User: The target is a bacterial PBP domain-containing protein: MTYRHSPLLHNFLCFTFYALFLASCSPATPTVAPDPIIVQYSAAAQPWLSGVYGCAGGIPVLADQRAAQYFDLSADLAIRLGEPVPLTAPAFEIGSEEILVVVHPHNPLANLGATQVRELFSGRIRNWSQVGGADASVQVWIYTSGEEIQQIFEAAVMQGLALTSLARLATSPDEMYQAIANDANAVGILPRRWKVGNVSDVYMAASVPVLAITPSEPQGALANLLACLQE
The starting design is an 87-residue minibinder: MSRRARGRRQESLDEYLALDAEILQDTESESGRYRWIVLRTRDGDEYLIFFERDEDDPDEYWVTAAYVRDGDEWRIFPIEDLDVLRR

Here is the predicted structure of the unmutated complex.
């Protein structure tokens, strides 16, 4: 429990503006809603937010989506896939997620090996026929380097190889899904909860915890929320 | 610096303060990054609206969440539906 607000700041502003009429100055508007639980979350972790609302016990949740590299101490709770490097704060596993390599459903490939995936994403393989698919150019999609999905994928798969300079960038899992669903020749990366509709997975790159991270040891309503999320 | 580009409605706080509604609460978080207001409409409905301060313009805010009063509790209200307040 690390957040605060003070109605006295509102009273000071009212009080100072009406100094000549101190006896008639109305008090600041009283608080009618409880302080919210402030949650920062990555785009990849968005599907886990419903559990936060379900576990909040009627306390309003202020949910602020941002890239995990921009999480800060202004929130009570931060939610991301996988462990940050370094991990310097209490972290609570609230679930697990798989990171999948995905293709368009009309791509005839059912499975790829780890080496084939690495060579596709490095650009050493540029035509699907080189892995048993159609005679068509490969279009690689990746996330920006600050996205935890991209970091998890590269750590699990790339073995230090650079990504192809021909890759296109997605800024979110939703954008990634759309890119793959709309291009029969595309290959990209999605967490399993984002694999919806008409994309096919061909390789599981990693399985990682979904973490709720707090600035310090949680107490009160925040501790109750976390206990609920871990059930 | 970098704005969160997805999953929230880009609106200024001034548009909500100008509504024909009573402001029951206006609270800023300790960090100053977040602010929330409670509005009561002429019909007696109460809305709790959360704002995030713009990282580049300290006088600008963005709506990030909303709730409507339901008895003793607050029920999630889709921010894309907040246009109802402009009637």
């Amino acid at each position: 429990m690390t957040y605060r607000h003070s109605p006295l700041l509102h009273n000071f502003l009212c009080f100072t503006f009406y100094a000549l009429f101190l006896a008639s100055c109305s008090p600041a508007t009283p608080t009618v809603a409880p302080d919210p639980i402030i949650v920062q979350y990555s785009a990849a972790a968005q599907p886990w937010l419903s559990g936060v609302y379900g576990c909040a016990g009627g306390i309003p949740v202020l949910a602020d989506q941002r890239a995990a590299q921009y999480f800060d101490l202004s929130a009570d709770l931060a939610i991301r896939l996988g462990e940050p490097v370094p991990l310097t704060a209490p972290a609570f596993e609230i679930g697990s997620e798989e990171i999948l390599v995905v293709v368009h459903p009309h791509n005839p490939l059912a499975n790829l090996g780890a080496t084939q995936v690495r060579e596709l994403f490095s650009g050493r393989i540029r035509n699907w026929s080189q892995v048993g698919g159609a005679d068509a150019s490969v279009q690689v999609w990746i996330y920006t380097s600050g996205e935890e999905i991209q970091q998890i994928f590269e750590a699990a798969v790339m073995q230090g190889l650079a990504l192809t300079s021909l890759a296109r960038l997605a800024t979110s899992p939703d954008e990634m899904y759309q890119a793959i669903a709309n291009d029969a020749n595309a290959v990209g990366i999605l967490p399993r909860r984002w694999k919806v509709g008409n994309v096919s997975d061909v390789y599981m790159a990693a399985s990682v915890p979904v973490l709720a991270i707090t600035p310090s040891e949680p107490q009160g309503a925040l501790a109750n929320l976390l206990a609920c999320l871990q059930e | 610096m970098s704005r969160r580009a997805r999953g929230r409605r880009q609106e200024s706080l001034d548009e909500y303060l100008a509504l024909d509604a009573e402001i029951l609460q206006d609270t800023e978080s300790e960090s100053g990054r977040y602010r929330w207001i409670v509005l009561r409409t002429r019909d007696g409905d109460e809305y709790l609206i959360f704002f995030e301060r713009d990282e580049d313009d300290p006088d600008e805010y963005w709506v990030t969440a909303a709730y409507v009063r339901d008895g003793d509790e607050w029920r999630i209200f889709p921010i894309e539906d907040l246009d109802v307040l402009r009637r």
Where do they meet?

Model: The site includes the target's loop from Thr29 to Pro36, strand residues Ile38, Gln40 and Val61 to Asp64, loop residues Gly58, Pro60, Arg66 and Ser74, and helical Tyr53. The binder faces it mostly with its strands. All structures and outcomes here are computed, with no experiment behind them.

User: True or false: relative to the starting design, Leu24Gln with Trp74Tyr would favor binding.

Model: False; the pair is predicted to disfavor it strongly. Binder Leu24 originally rests on target Val32, and binder Trp74 on target Ala33 and Pro60. The variant has no reliable pose. Both mutations make nonpolar contacts more polar, a plausible cost, but their effects cannot be separated. The starting design remains the running best.

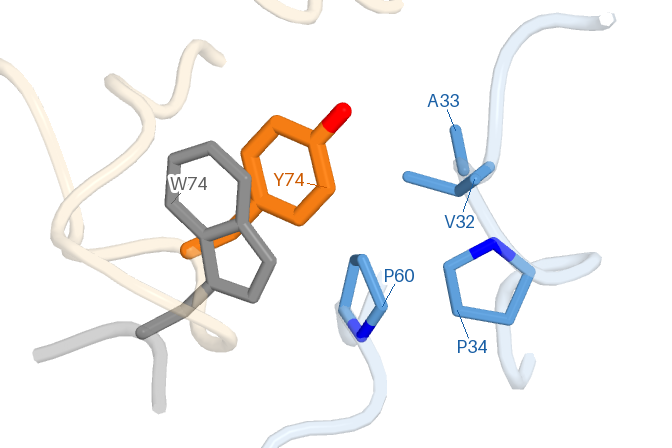
Trp74Tyr near target Val32, Ala33, Pro34 and Pro60, with the old side chain gray, the new one orange and target residues blue. Here and below, any dashes link polar atoms that lie close in one sampled model; the description keeps to bonds found in a majority of the models.

User: Categorise Glu30Tyr with Arg33Leu: affinity-enhancing, reducing or neutral?

Model: Affinity-reducing, by prediction, so the pair is dropped. Binder loop position 30 makes no lasting contact either way. Binder Arg33 forms a salt bridge with target Asp72 and leans on Ser74, though it lies near the like-charged Arg66. Leucine only grazes Arg66 and Ser74. The lost bridge may matter, but neither mutation is tested alone.

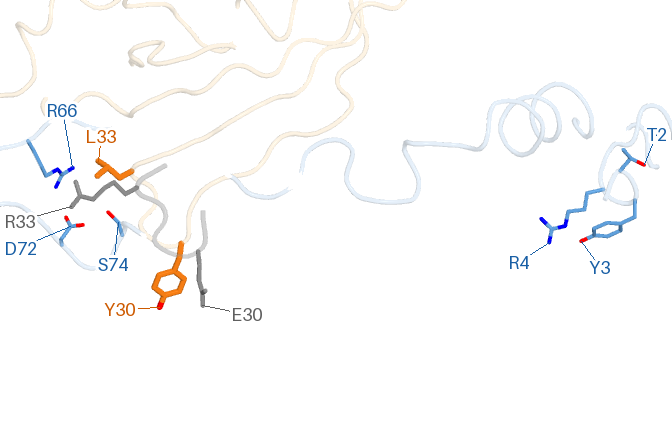
Arg33Leu and Glu30Tyr, with target residues including Arg66, Asp72 and Ser74.

User: Real talk, is Tyr34Leu bad news for binding?

Model: Yes, predicted binding suffers badly, and the mutation is discarded. Binder Tyr34, on strand 4, lies against target Ile38, Leu62, Asp64 and Ser74 and hydrogen-bonds to Gln40 and Asp64. With leucine, no dependable pose emerges. It is hydrophobic but probably lacks the necessary reach and hydroxyl.

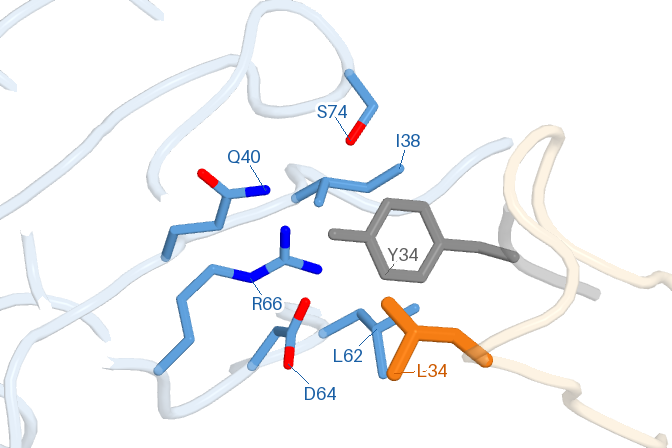
Tyr34Leu among target Ile38, Gln40, Leu62, Asp64, Arg66 and Ser74.

User: How would binding shift if the binder took on Tyr34Val?

Model: It is expected to weaken sharply, so tyrosine stays. Again the binder finds no convincing placement. Valine suits a strand, but is shorter still and has no side-chain hydrogen bonds to offer target Gln40 or Asp64. Together, these designs suggest that hydrophobicity alone is insufficient here.

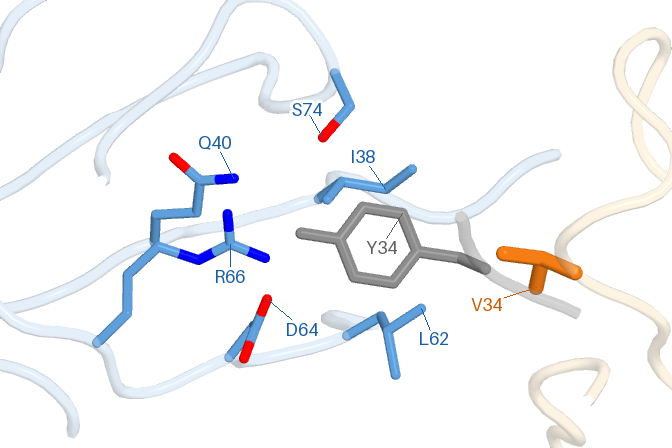
Tyr34Val beside target Ile38, Gln40, Leu62, Asp64, Arg66 and Ser74.

User: True or false: relative to the running best, Phe50Leu would favor binding.

Model: True, with a large predicted gain, and this becomes the running best. On binder strand 5, Phe50 touches target Pro36, Pro60 and Leu62, while leucine keeps Pro36 and Leu62. Losing a contact does not explain the gain. Perhaps the smaller, more flexible side chain lets the surfaces settle together better.

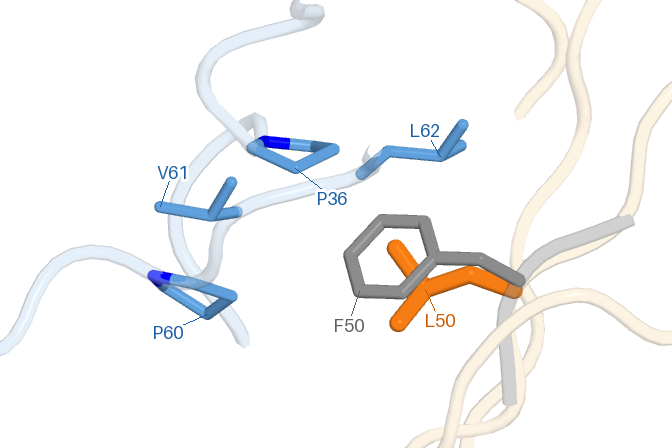
Phe50Leu facing target Pro36, Pro60, Val61 and Leu62.

User: Which category fits Gln25Phe?

Model: Strongly affinity-reducing in the model, so glutamine stays. Binder Gln25, on strand 3, sits against target Thr31 and Val32 and hydrogen-bonds to the backbone of Val32 and Ala33. Phenylalanine merely brushes target Pro30. The pose moves, and binder Ser31, Arg33 and Tyr34 all lose target Ser74. Glutamine's amide likely pins the target loop in a way a nonpolar ring cannot.

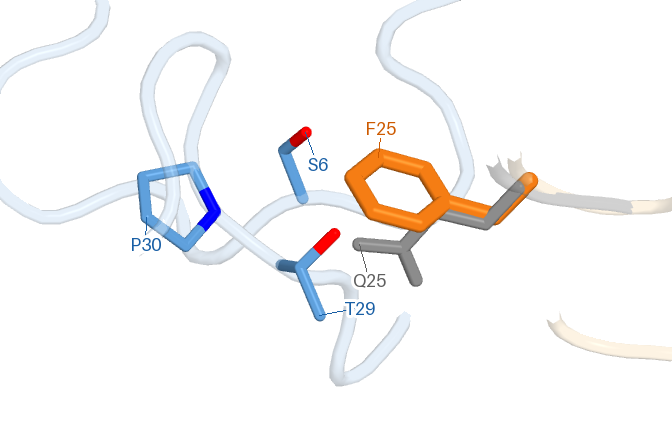
Gln25Phe with target Ser6, Thr29 and Pro30, the old binder overlaid on the new pose.

User: Is Arg6Lys bad news for binding?

Model: No, the prediction is about neutral, and it is not carried forward. Binder Arg6, in a loop, only skims target Gln65, and lysine has no persistent contact. Binder Arg69 also loses a hydrogen bond to the backbone of target Val32. A charge-preserving swap at the fringe seems to matter little.

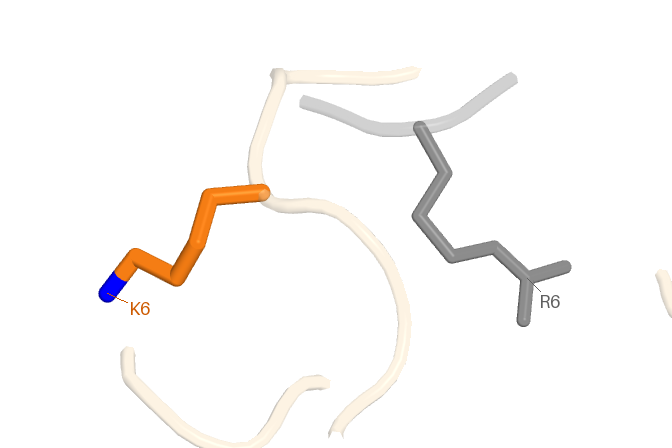
Arg6Lys, the old binder overlaid on the new pose, with no target residue close enough to show.

User: How would binding shift with Arg6Gln and Val38Gly together?

Model: It would likely weaken greatly, so neither is kept. Binder Arg6's slight touch on target Gln65 and binder Val38's packing on target Val32 give way to an uncertain pose. Glycine is the likelier cause, since it removes a side chain and can destabilize a strand, here strand 4. The paired change cannot establish that.

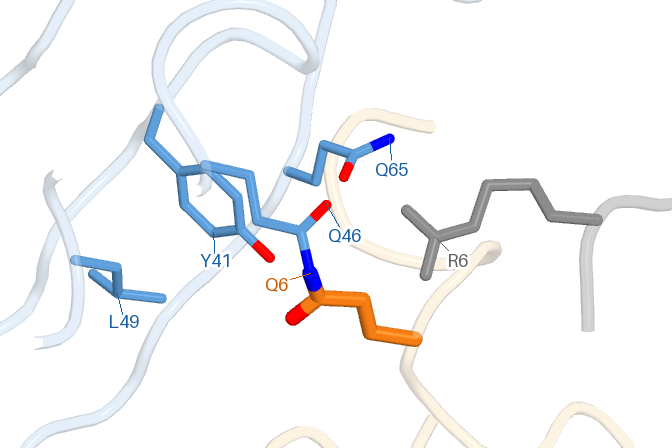
Arg6Gln overlaid on the earlier pose, with target Tyr41, Gln46, Leu49 and Gln65.

User: True or false: Glu52Ile would favor binding over the running best.

Model: True; predicted binding improves, making this the running best. Binder Glu52, on strand 5, presses a negative charge against target Asp64. Isoleucine keeps that contact without the charge and adds target Leu62, so relieved repulsion and added packing probably both help. Binder Arg33 also trades target Asp72 and Ser74 for a salt bridge with Asp64, while binder Leu50 loses target Pro36.

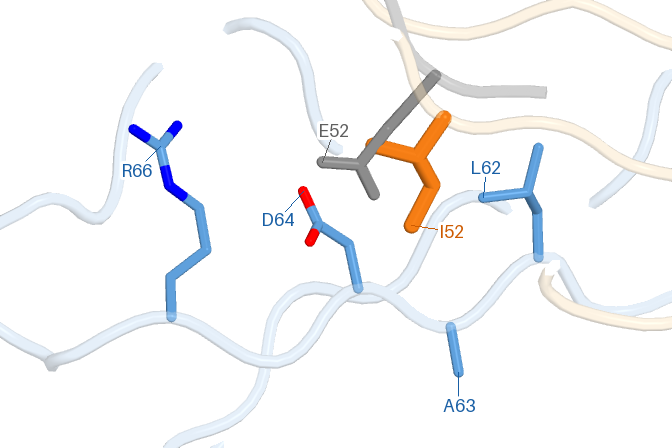
Glu52Ile beside target Leu62, Ala63, Asp64 and Arg66.

User: How would you categorise Val38Ala?

Model: Roughly affinity-neutral, as computed, so valine stays. Binder Val38 sits against target Val32, whereas alanine just grazes Val32 and Ala33. Binder Gln25 loses its hydrogen bond to the Val32 backbone, but binder Trp36 gains target Ile38 and binder Leu50 regains target Pro36. These small adjustments may offset one another.

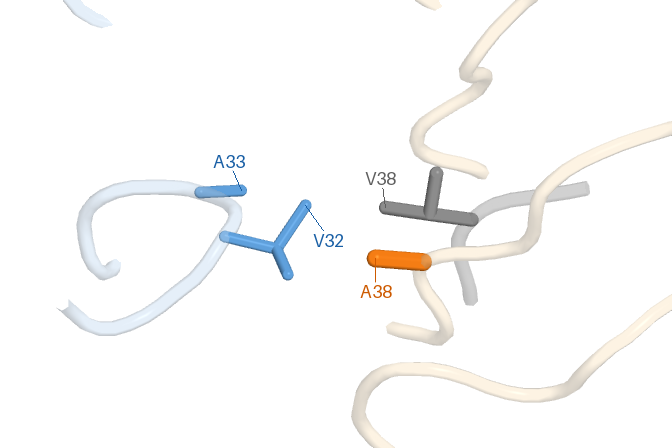
Val38Ala next to target Val32 and Ala33.

User: Real talk, is Val38Arg bad news for binding?

Model: Yes, modelled binding falls steeply, and it is discarded. The binder adopts a different pose, where arginine makes no stable contact in place of valine's packing on target Val32. A long, charged side chain probably cannot fit a nonpolar spot that accepts valine or alanine.

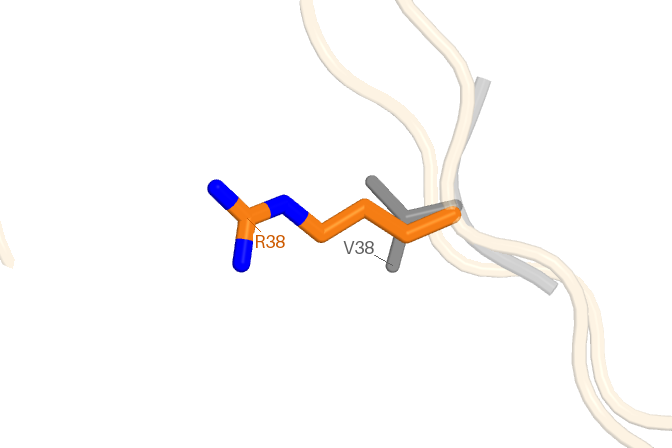
Val38Arg, the old binder overlaid on the new pose, with no target residue near enough to draw.

User: What would Ile76Trp do to binding?

Model: It would probably not shift much, so isoleucine stays. Binder Ile76, on strand 7, rests against target Tyr53, while tryptophan finds no consistent partner. That contact appears to contribute little.

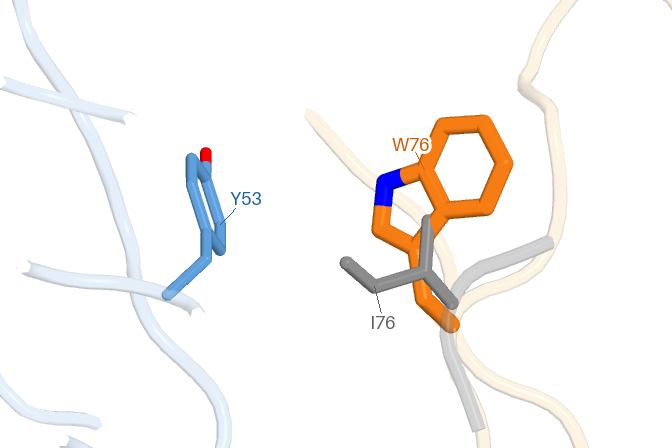
Ile76Trp near target Tyr53.

User: True or false: Val38Ala with Ile76Leu would favor binding over the running best.

Model: False; predicted binding is about the same, and the pair is not adopted. Binder position 38 goes from packing on target Val32 to a glancing touch, and position 76 loses target Tyr53. This fits the tolerance already seen at each position.

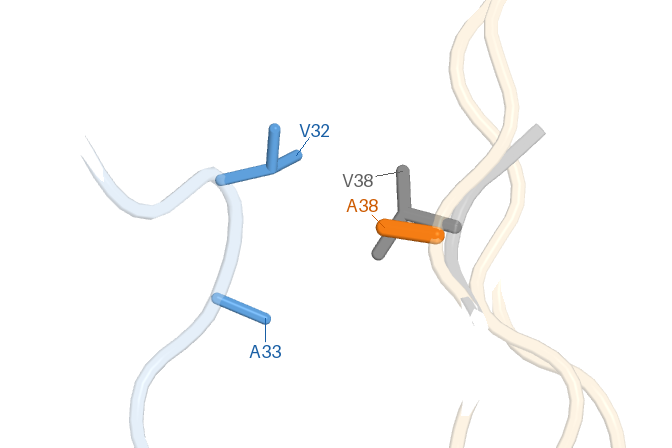
Val38Ala with target Val32 and Ala33.

User: Is Arg33Ser affinity-enhancing, reducing or neutral?

Model: About neutral, by prediction, so arginine stays. Binder Arg33 bridges to target Asp64 but also lies against the positive Arg66; serine only brushes target Ser74. Binder Tyr34 gains a hydrogen bond to Arg66, and binder Arg3 comes near that like charge. Binder Glu55 loses its bridge to Arg66, and binder Ile52 loses target Leu62. Attraction and repulsion may roughly cancel, which cautions against blaming the earlier Glu30Tyr and Arg33Leu result on a lost bridge alone.

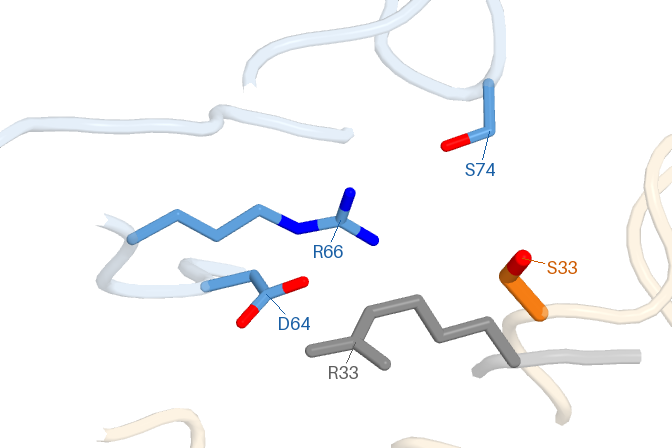
Arg33Ser near target Asp64, Arg66 and Ser74.

User: Is Glu11Asp with Glu60Val bad news for binding?

Model: No, good news: predicted binding rises, and this becomes the running best. Neither binder position, on strands 2 and 6, keeps contact with the target before or after. Binder Glu55 even loses its bridge to target Arg66, and binder Thr64 its hydrogen bond to the backbone of target Ala63. The contacts do not explain the gain. An effect on the binder's fold is possible, but neither mutation can be credited alone.

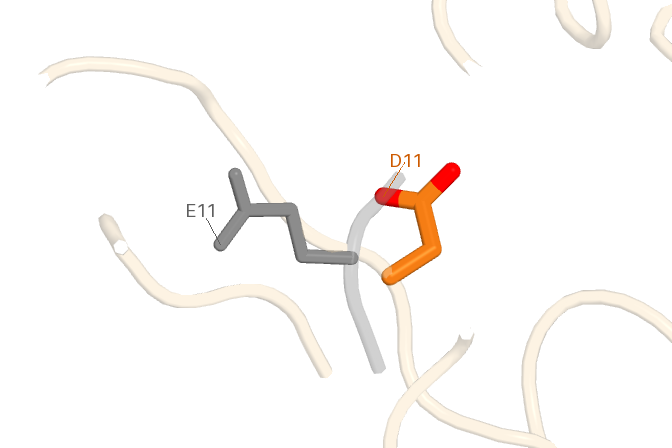
Glu11Asp, with no target residue within drawing range.

User: How would binding shift if the binder took on Leu50Phe?

Model: It would likely weaken, so leucine stays. Binder Leu50 touches only target Leu62, while phenylalanine adds Pro36 and Pro60, and the Glu55 and Thr64 interactions just lost return. Once again the design with more contacts fares worse, suggesting that the ring fits less comfortably here.

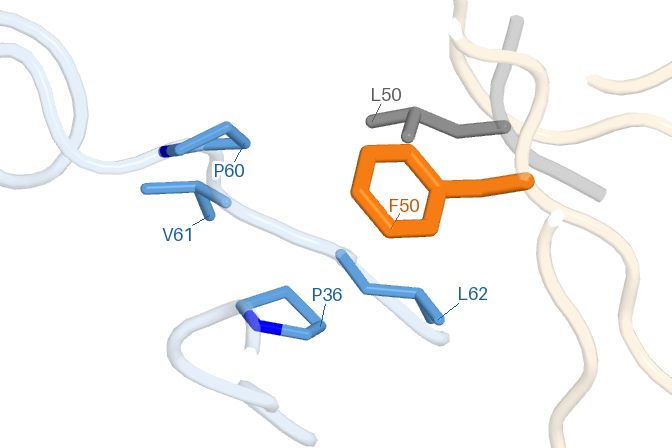
Leu50Phe against target Pro36, Pro60, Val61 and Leu62.

User: Which design is best overall?

Model: The one carrying Glu11Asp, Phe50Leu, Glu52Ile and Glu60Val, with a confidently modelled interface and far better predicted binding than the start: MSRRARGRRQDSLDEYLALDAEILQDTESESGRYRWIVLRTRDGDEYLILFIRDEDDPDVYWVTAAYVRDGDEWRIFPIEDLDVLRR

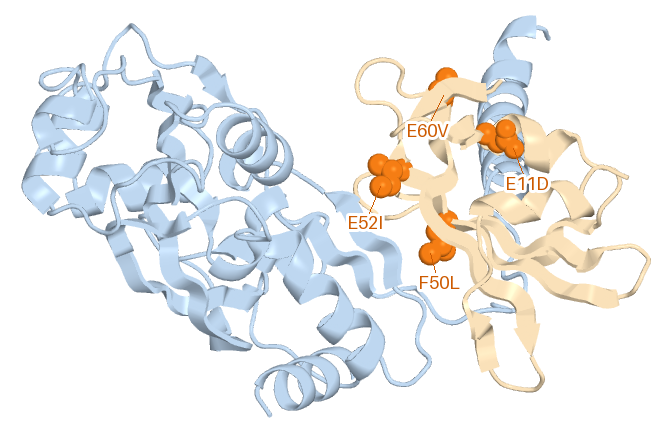
The final complex, target pale blue and binder pale orange, with side chains that differ from the start as orange spheres.

User: What does this target want from a binder?

Model: The predictions favor tyrosine at binder position 34, combining packing with hydrogen bonds to target Gln40 and Asp64, and glutamine at 25 to hold the backbone of target Val32 and Ala33. Around target Leu62, they favor aliphatic side chains: leucine at binder 50 and isoleucine at 52. Binder 38 suits valine or alanine. Binder Leu24 and Trp74, covering target Val32, Ala33 and Pro60, look worth keeping, though they are only tested together. Binder positions 6, 33 and 76 allow some variation.

The predictions disfavor glutamate facing target Asp64, phenylalanine at binder 25 or 50, leucine or valine at 34, and arginine or possibly glycine at 38. On this surface, they appear to reward well-matched side chains more than extra contacts.